# Side-chain substitutions in a minibinder for a Georgenia N-acetyltransferase

The site on this N-acetyltransferase from *Georgenia yuyongxinii* posed a mixed chemical problem: a binder had to cover exposed hydrophobic side chains while accommodating nearby arginines and the bare backbone of a glycine-rich loop. The starting design was a 77-residue helical minibinder. All structures and binding effects were computational predictions, not measurements.

Target sequence: MDMVVRQAEEQFEAWVESRYAGRTQFIDDGGRRIFFHTEVAPEFGGQGVAQRLVGGALAQTWAAGLRVVPVCPFVRGYLTRHPELDGTVEAVTRETWHLVRDLLPPEERAAGMPVVEPT

Starting binder: DDEDEFDLDYLYRIFKEQLEFMASEGYMKPISSETIERAYKLAKKKDPYNAISLLFRLILLYELNEEEFEKWLKKNQ

Folding the sequences together gives this model.
Amino acid sequence: MDMVVRQAEEQFEAWVESRYAGRTQFIDDGGRRIFFHTEVAPEFGGQGVAQRLVGGALAQTWAAGLRVVPVCPFVRGYLTRHPELDGTVEAVTRETWHLVRDLLPPEERAAGMPVVEPT
Amino acid sequence: DDEDEFDLDYLYRIFKEQLEFMASEGYMKPISSETIERAYKLAKKKDPYNAISLLFRLILLYELNEEEFEKWLKKNQ
């Protein structure tokens, strides 16, 4: 599988040849990179895309001299399974939790949960 | 080393532990383990592929508007 991990403005993307395979989204704040959302395209599920994406994103983030804040469960889970990694990880604090929380509009963003086919 | 996709239940355990810690430290409002589990079960039922992402958004909803959170849970039982 010929996969690349490339940084866009507010996310890293995984691409297999010319097909989008997934992303991990972040906010940069004061030398911190706060990862808050990771997804893999369904047709690439079960192929290790999420792990390669997160691993590549972390490597590039540390190469840029930024600290990692793992709000995203995918990133947090990856770090937990890879204790040998020596890049700087900052614990999720009240401040960083609130930054991620405030990505939603004050009154309606949370009520507009992702549209999933009703059952 | 791990070539498989992340296991949904593993990611849930990771996230639940983080939520419980943050609630105990006062970073977020108190939330019971039962409430987190209710949200997770409904998230899995509603969107099996994106269950963790949906759960994450439900927890943000809980933080921002607990009444709307409970309405969503009741509507989706």

Each variant was built on, and compared with, the best design so far, termed the incumbent. Substitutions always refer to the binder.

## 1. L11N/F56M

The L11N/F56M variant was predicted to bind about as well as the incumbent and was not retained. In binder helix 1, Asn11 traded leucine's packing on target Phe74 for a hydrogen bond to target Arg81. In helix 3, Met56 still covered target Pro73 and Trp97 but no longer reached Val71 or Val100. New polar contacts may have offset the lost packing.

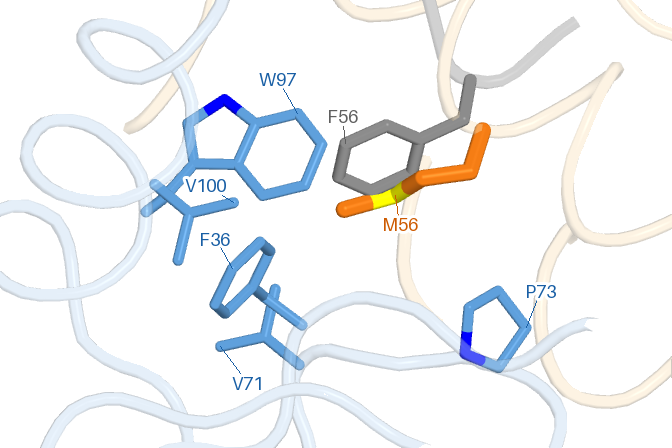
F56M near target Val71, Pro73, Trp97 and Val100, with the old side chain gray, the new one orange and target residues blue. The close-ups each come from a single predicted structure, whose polar contacts are dashed; the discussion ignores those that don't recur across predictions.

## 2. D4H/M28I/L60Y/E63M

Introducing D4H/M28I/L60Y/E63M produced a large decline in predicted binding. No reliable bound structure emerged. In the incumbent, binder Asp4 had made a backbone hydrogen bond to target Gln51, Met28 and Leu60 had lain against target Trp97, and Glu63 had formed a salt bridge with target Arg101. Crowding by tyrosine or loss of the acid could have contributed, but neither was isolated.

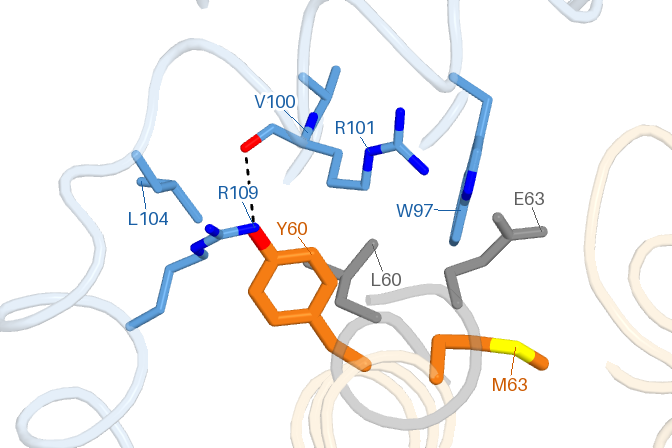
L60Y/E63M near target Trp97, Val100, Arg101 and Leu104.

## 3. E5K/Y10H

Carrying E5K/Y10H, the binder was probably weaker than the incumbent. Glu5, in the binder's N-terminal loop, had hydrogen-bonded to the backbone of target Val49, whereas lysine made no persistent contact. Binder His10 still touched target Arg81 but lost tyrosine's packing and hydrogen bond at Gly77. The smaller ring may have covered this target helix less well.

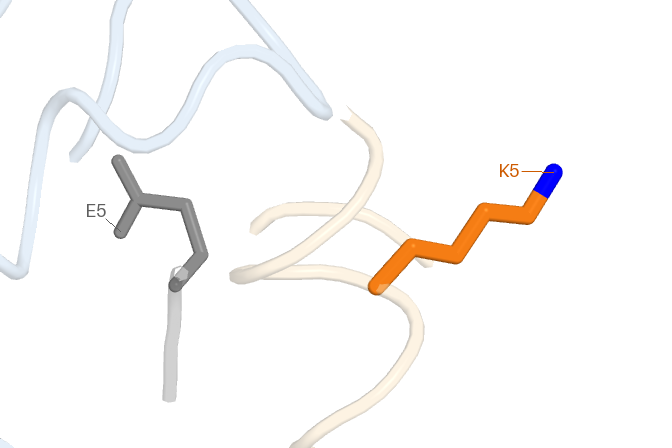
E5K, with the old binder laid onto the new pose and no target residue near enough to draw.

## 4. Y10K/Y27N

The Y10K/Y27N variant was a much weaker binder by prediction. Binder Lys10 left target Gly77 and placed a positive charge beside target Arg81, a likely repulsion. In the loop after binder helix 1, Asn27 still touched target Thr93 and Arg94 but lost the backbone hydrogen bond to His98. Either tyrosine replacement could have caused the decline.

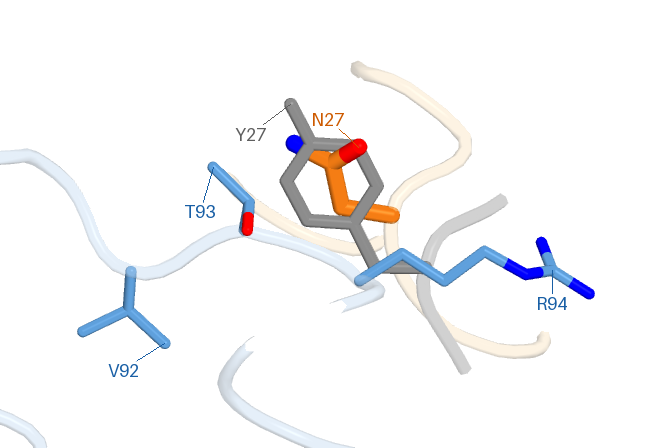
Y27N beside target Val92, Thr93 and Arg94.

## 5. D2Q/E5N/Y27N/L61E

Introducing D2Q/E5N/Y27N/L61E sharply reduced predicted binding. Binder positions 2, 5 and 61 lost their respective contacts with target Gln51, Val49 and Ala110. Binder Asn27 hydrogen-bonded to the backbone of target Arg94 but gave up Thr93 and His98, while neighboring binder Met28 left target Trp97. The recurrence of Y27N in a much weaker variant suggested, without proving, that the ring helped seat this loop.

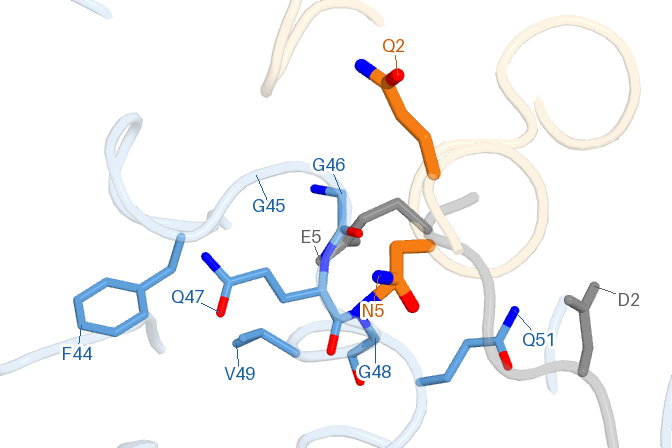
E5N/D2Q near the target segment from Phe44 to Val49, and Gln51.

## 6. I14F/D47E

With I14F/D47E, the binder was probably far weaker than the incumbent. Binder position 47 had no stable target contact with either acid. Binder Phe14 touched target Arg76, Gly77 and Thr80, as isoleucine had, but Tyr10, one helical turn away, lost its hold on Gly77. A glycine lets helices approach closely, and the bulkier ring may have obstructed that approach.

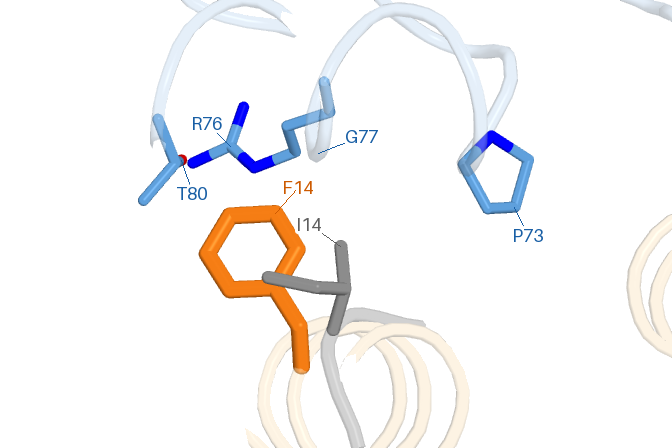
I14F against target Pro73, Arg76, Gly77 and Thr80.

## 7. E25K/E63D

The E25K/E63D variant was predicted to bind more strongly and became the incumbent. Binder Asp63 preserved glutamate's packing and salt bridge with target Arg101 and added a hydrogen bond to target Trp97. The shorter side chain plausibly placed its carboxylate within reach of both. Binder Lys25 only grazed target Arg94, where glutamate had made no lasting contact, although a contribution from it could not be excluded.

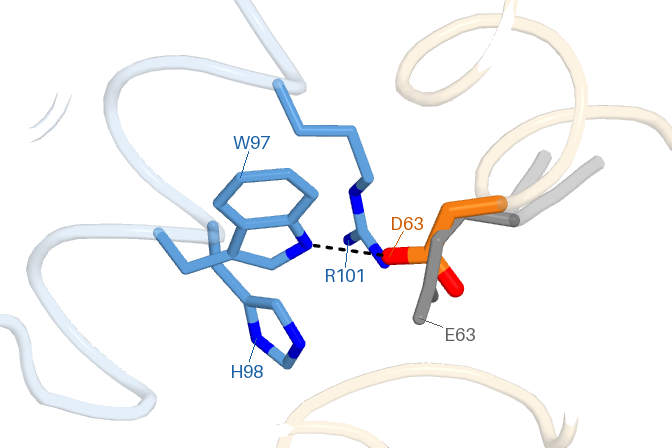
E63D beside target Trp97, His98 and Arg101.

## 8. D2E/Y12K/F56H/L64A

Introducing D2E/Y12K/F56H/L64A improved predicted binding, and all four substitutions were carried forward. Binder His56 kept phenylalanine's packing on target Val71, Pro73 and Trp97, lost Val100, and gained a hydrogen bond to the backbone of Phe36. A polar ring appeared to suit this boundary between hydrophobic surface and exposed backbone, though its effect was not isolated. Binder Ala64 touched target Arg101 as leucine had, and positions 2 and 12 lacked stable contacts before and after.

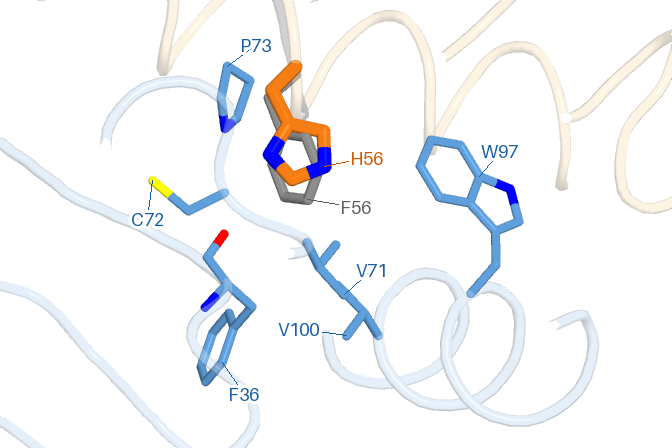
F56H among target Phe36, Val71, Pro73 and Trp97.

## 9. F15L/M22L

Carrying F15L/M22L, the binder was probably stronger again, and it replaced the incumbent. Both helix 1 leucines kept their predecessors' partners: target Pro73 for Leu15, and target Val92 and Trp97 for Leu22. Elsewhere, binder Phe6 gained packing on target Gly45 and Gly46, and binder His56 hydrogen-bonded to the backbone of target Val71. The local contacts did not explain the gain, which may have reflected a reseating of the binder.

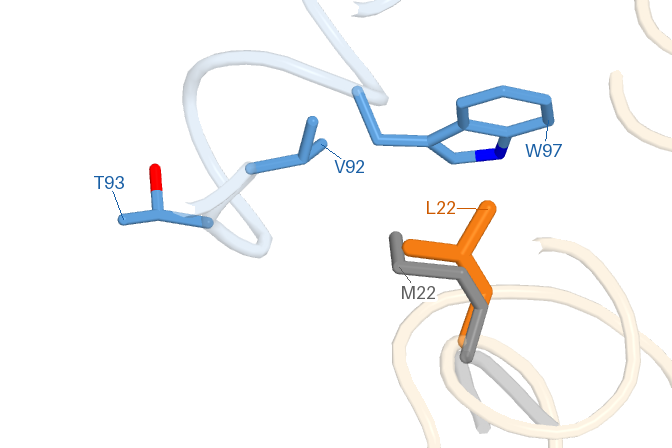
M22L beside target Val92, Thr93 and Trp97.

## 10. E5D/L15I

The E5D/L15I variant was predicted to be about as effective as the incumbent and was set aside. Binder Glu5 had hydrogen-bonded to the backbone of target Gly48, Val49 and Ala50, at the start of a helix, where acids are often favored. The shorter aspartate only brushed target Gln51, but binder Phe6 shifted onto target Ala50, Gln51 and Tyr78, perhaps compensating. Binder Ile15 maintained the contact with target Pro73.

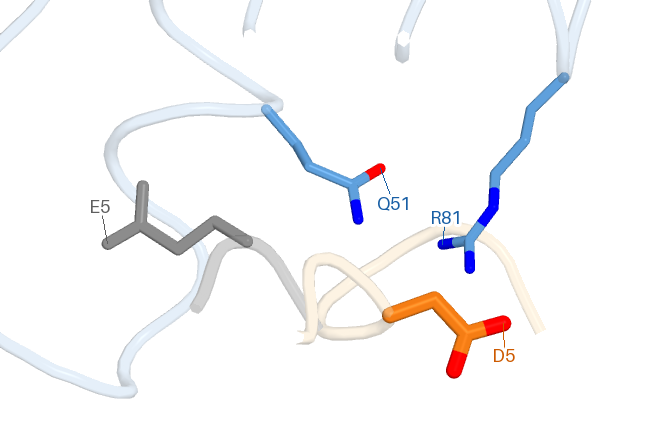
E5D near target Gln51 and Arg81, with the old binder laid onto the new pose.

## 11. E3D/D7S/Y10F/K46I

Introducing E3D/D7S/Y10F/K46I gave no clear shift in predicted binding, so the incumbent stood. Binder Ser7 lost aspartate's salt bridge to target Arg81. Binder Phe10 lost the hydrogen bond to target Gly77 but still packed on Gly77 and Arg81, suggesting that the ring mattered more than its hydroxyl. Binder positions 3 and 46 remained without stable target contacts.

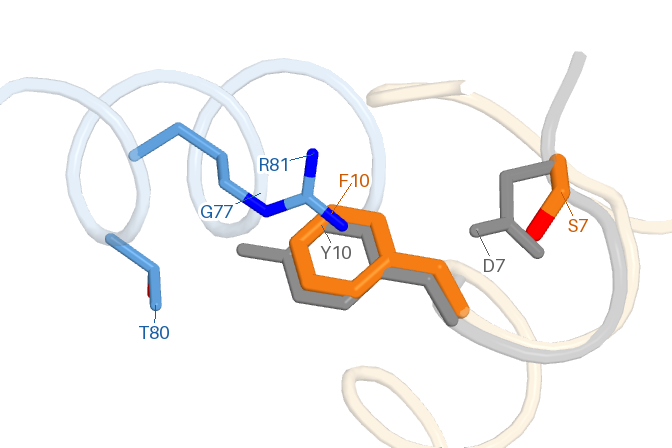
Y10F/D7S near target Gly77, Thr80 and Arg81.

## 12. Q18L/L60F

With Q18L/L60F, the binder was probably much weaker, and its placement on the target could not be modelled with confidence. Binder Gln18 had touched target Arg76 and hydrogen-bonded to the backbone of Val71, a bond that leucine's side chain cannot make. Binder Leu60 had nestled among target Trp97, Val100, Arg101 and Leu104. As in variant 2, an aromatic ring may have overfilled that space, but other substitutions accompanied it both times.

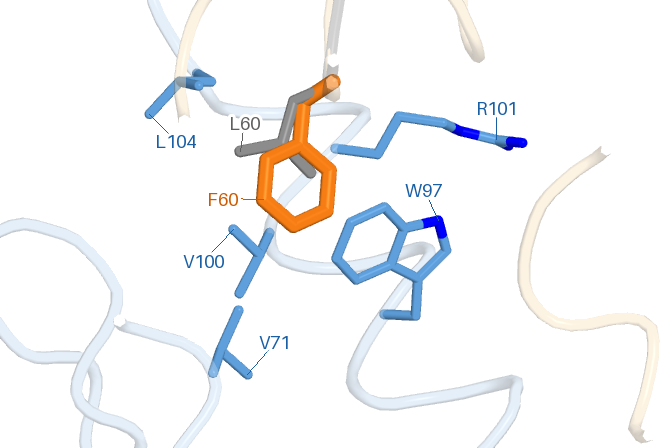
L60F near target Trp97, Val100, Arg101 and Leu104, with the variant laid onto the earlier design's pose.

## 13. F6A/R57K

The F6A/R57K variant was computed to bind about equally well and was not kept. Binder Ala6 lost phenylalanine's packing on target Gly45 and Gly46. In binder helix 3, Lys57 gave up arginine's hydrogen bonds to target Gln25, His37 and Ala110, packing on His37 and Pro106 instead. Both basic residues sat near the like charge of target Arg23. The lost contacts apparently contributed little overall.

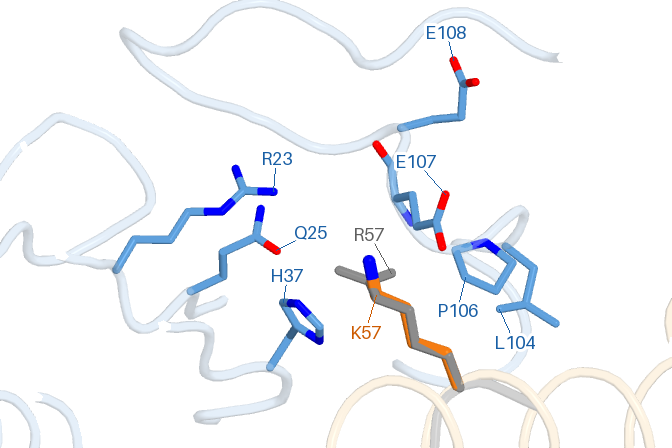
R57K near target Arg23, Gln25, His37 and Pro106.

## 14. L11Y/R57W

Introducing L11Y/R57W left predicted binding essentially unchanged, and the incumbent remained. Binder Tyr11 kept leucine's contact with target Phe74, reached Gly77 and hydrogen-bonded to Gln51. Binder Trp57 packed on target Leu104, Arg109 and Ala110, shedding both arginine's hydrogen bonds and its possible repulsion from Arg23. Both positions seemed to have room for larger rings.

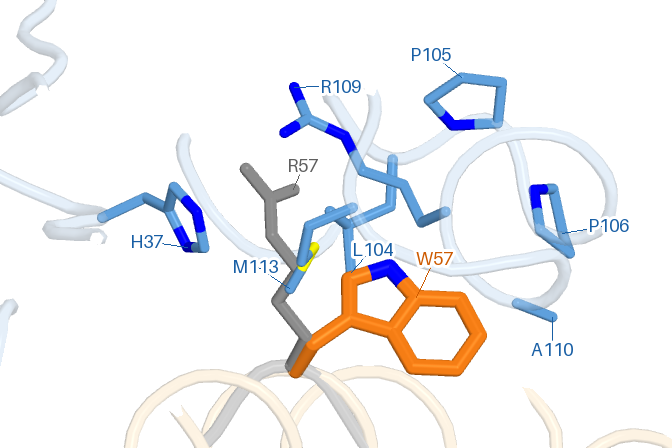
R57W near target Leu104, Arg109 and Ala110.

## 15. E5A/A64K

Carrying E5A/A64K, the binder was probably no different in strength from the incumbent, which was retained. Binder Ala5 lost the hydrogen bonds to target Gly48, Val49 and Ala50 and touched Phe74 instead. Binder Lys64 kept alanine's contact with target Arg101 and also hydrogen-bonded to the backbone of Asp102. Together with variant 10, this suggested that Glu5 was dispensable in this background.

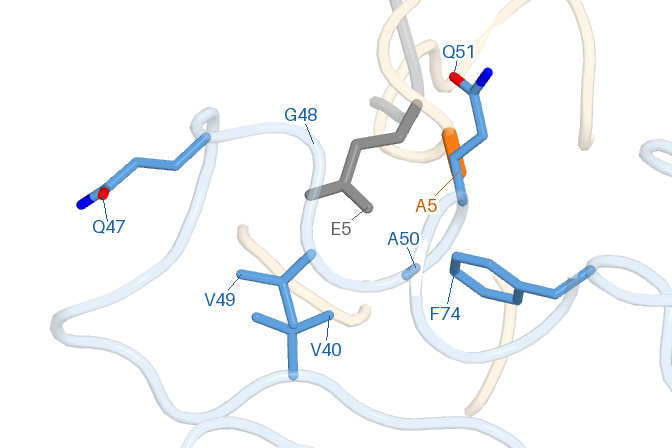
E5A near target Gly48, Val49, Ala50 and Phe74.

## 16. D4K/Y10F

The D4K/Y10F variant matched the incumbent in predicted binding and was not adopted. Binder Lys4 exchanged aspartate's salt bridge with target Arg81 for a backbone hydrogen bond to Gln51, and binder Asp7 also lost its bridge to Arg81. Binder Phe10, lacking tyrosine's hydrogen bond, packed on target Gly77, Thr80 and Arg81. Again, covering this helix seemed more important than pairing its charge.

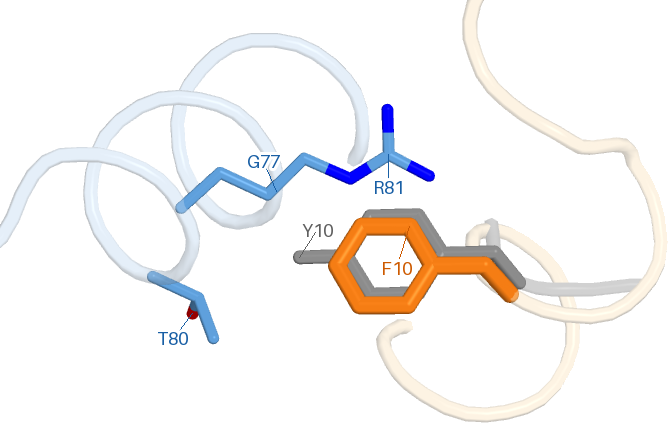
Y10F against target Gly77, Thr80 and Arg81.

## 17. Y27R/D63Q

Introducing Y27R/D63Q caused a large fall in predicted binding, with no dependable model of the complex. Binder Tyr27 had packed on target Thr93 and Arg94, and binder Asp63 had bridged target Trp97 and Arg101. The pair added a positive charge and removed a negative one beside an arginine-bearing helix, a plausible mismatch, although the two effects could not be separated.

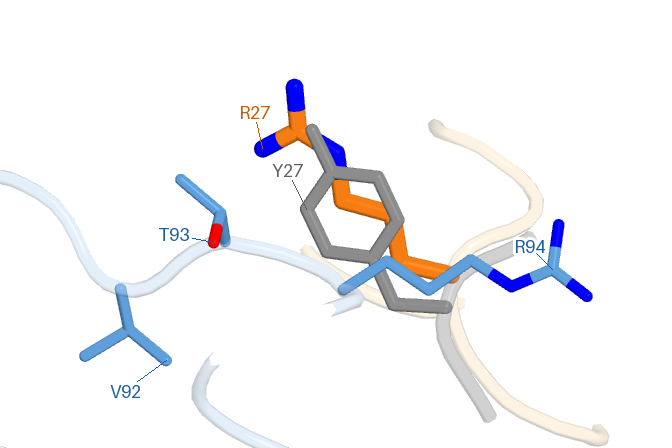
Y27R beside target Val92, Thr93 and Arg94.

## The resulting design and the target's preferences

The best design was variant 9, which accumulated D2E/Y12K/F15L/M22L/E25K/F56H/E63D/L64A. It was predicted to bind far better than the starting design, with a confidently modelled interface.

Final binder: DEEDEFDLDYLKRILKEQLEFLASKGYMKPISSETIERAYKLAKKKDPYNAISLLHRLILLYDANEEEFEKWLKKNQ

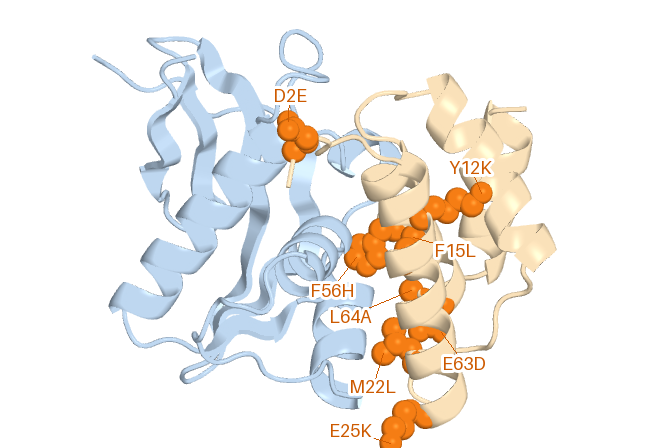
The final complex, with the target pale blue, the binder pale orange and side chains that differ from the start as orange spheres.

Because substitutions always came in groups, preferences at single positions remained inferences. The predictions favored close packing on two target helices. Against the helix bearing target Pro73, Gly77 and Arg81, they favored tyrosine or phenylalanine at binder position 10, isoleucine at 14 and an aliphatic residue at 15. Around target Arg94, Trp97 and Arg101, they favored leucine at binder positions 22 and 60, tyrosine at 27 and an acid, preferably aspartate, at 63. Between these helices, binder Gln18 and His56 supplied hydrogen bonds to the backbone of target Val71.

Binder positions 11, 57 and 64 and much of the N-terminal loop tolerated varied side chains. The predictions argued against aromatic bulk at binder positions 14 and 60, positive charge at 10 or 27, and loss of Gln18, the Tyr27 ring or the acid facing target Arg101.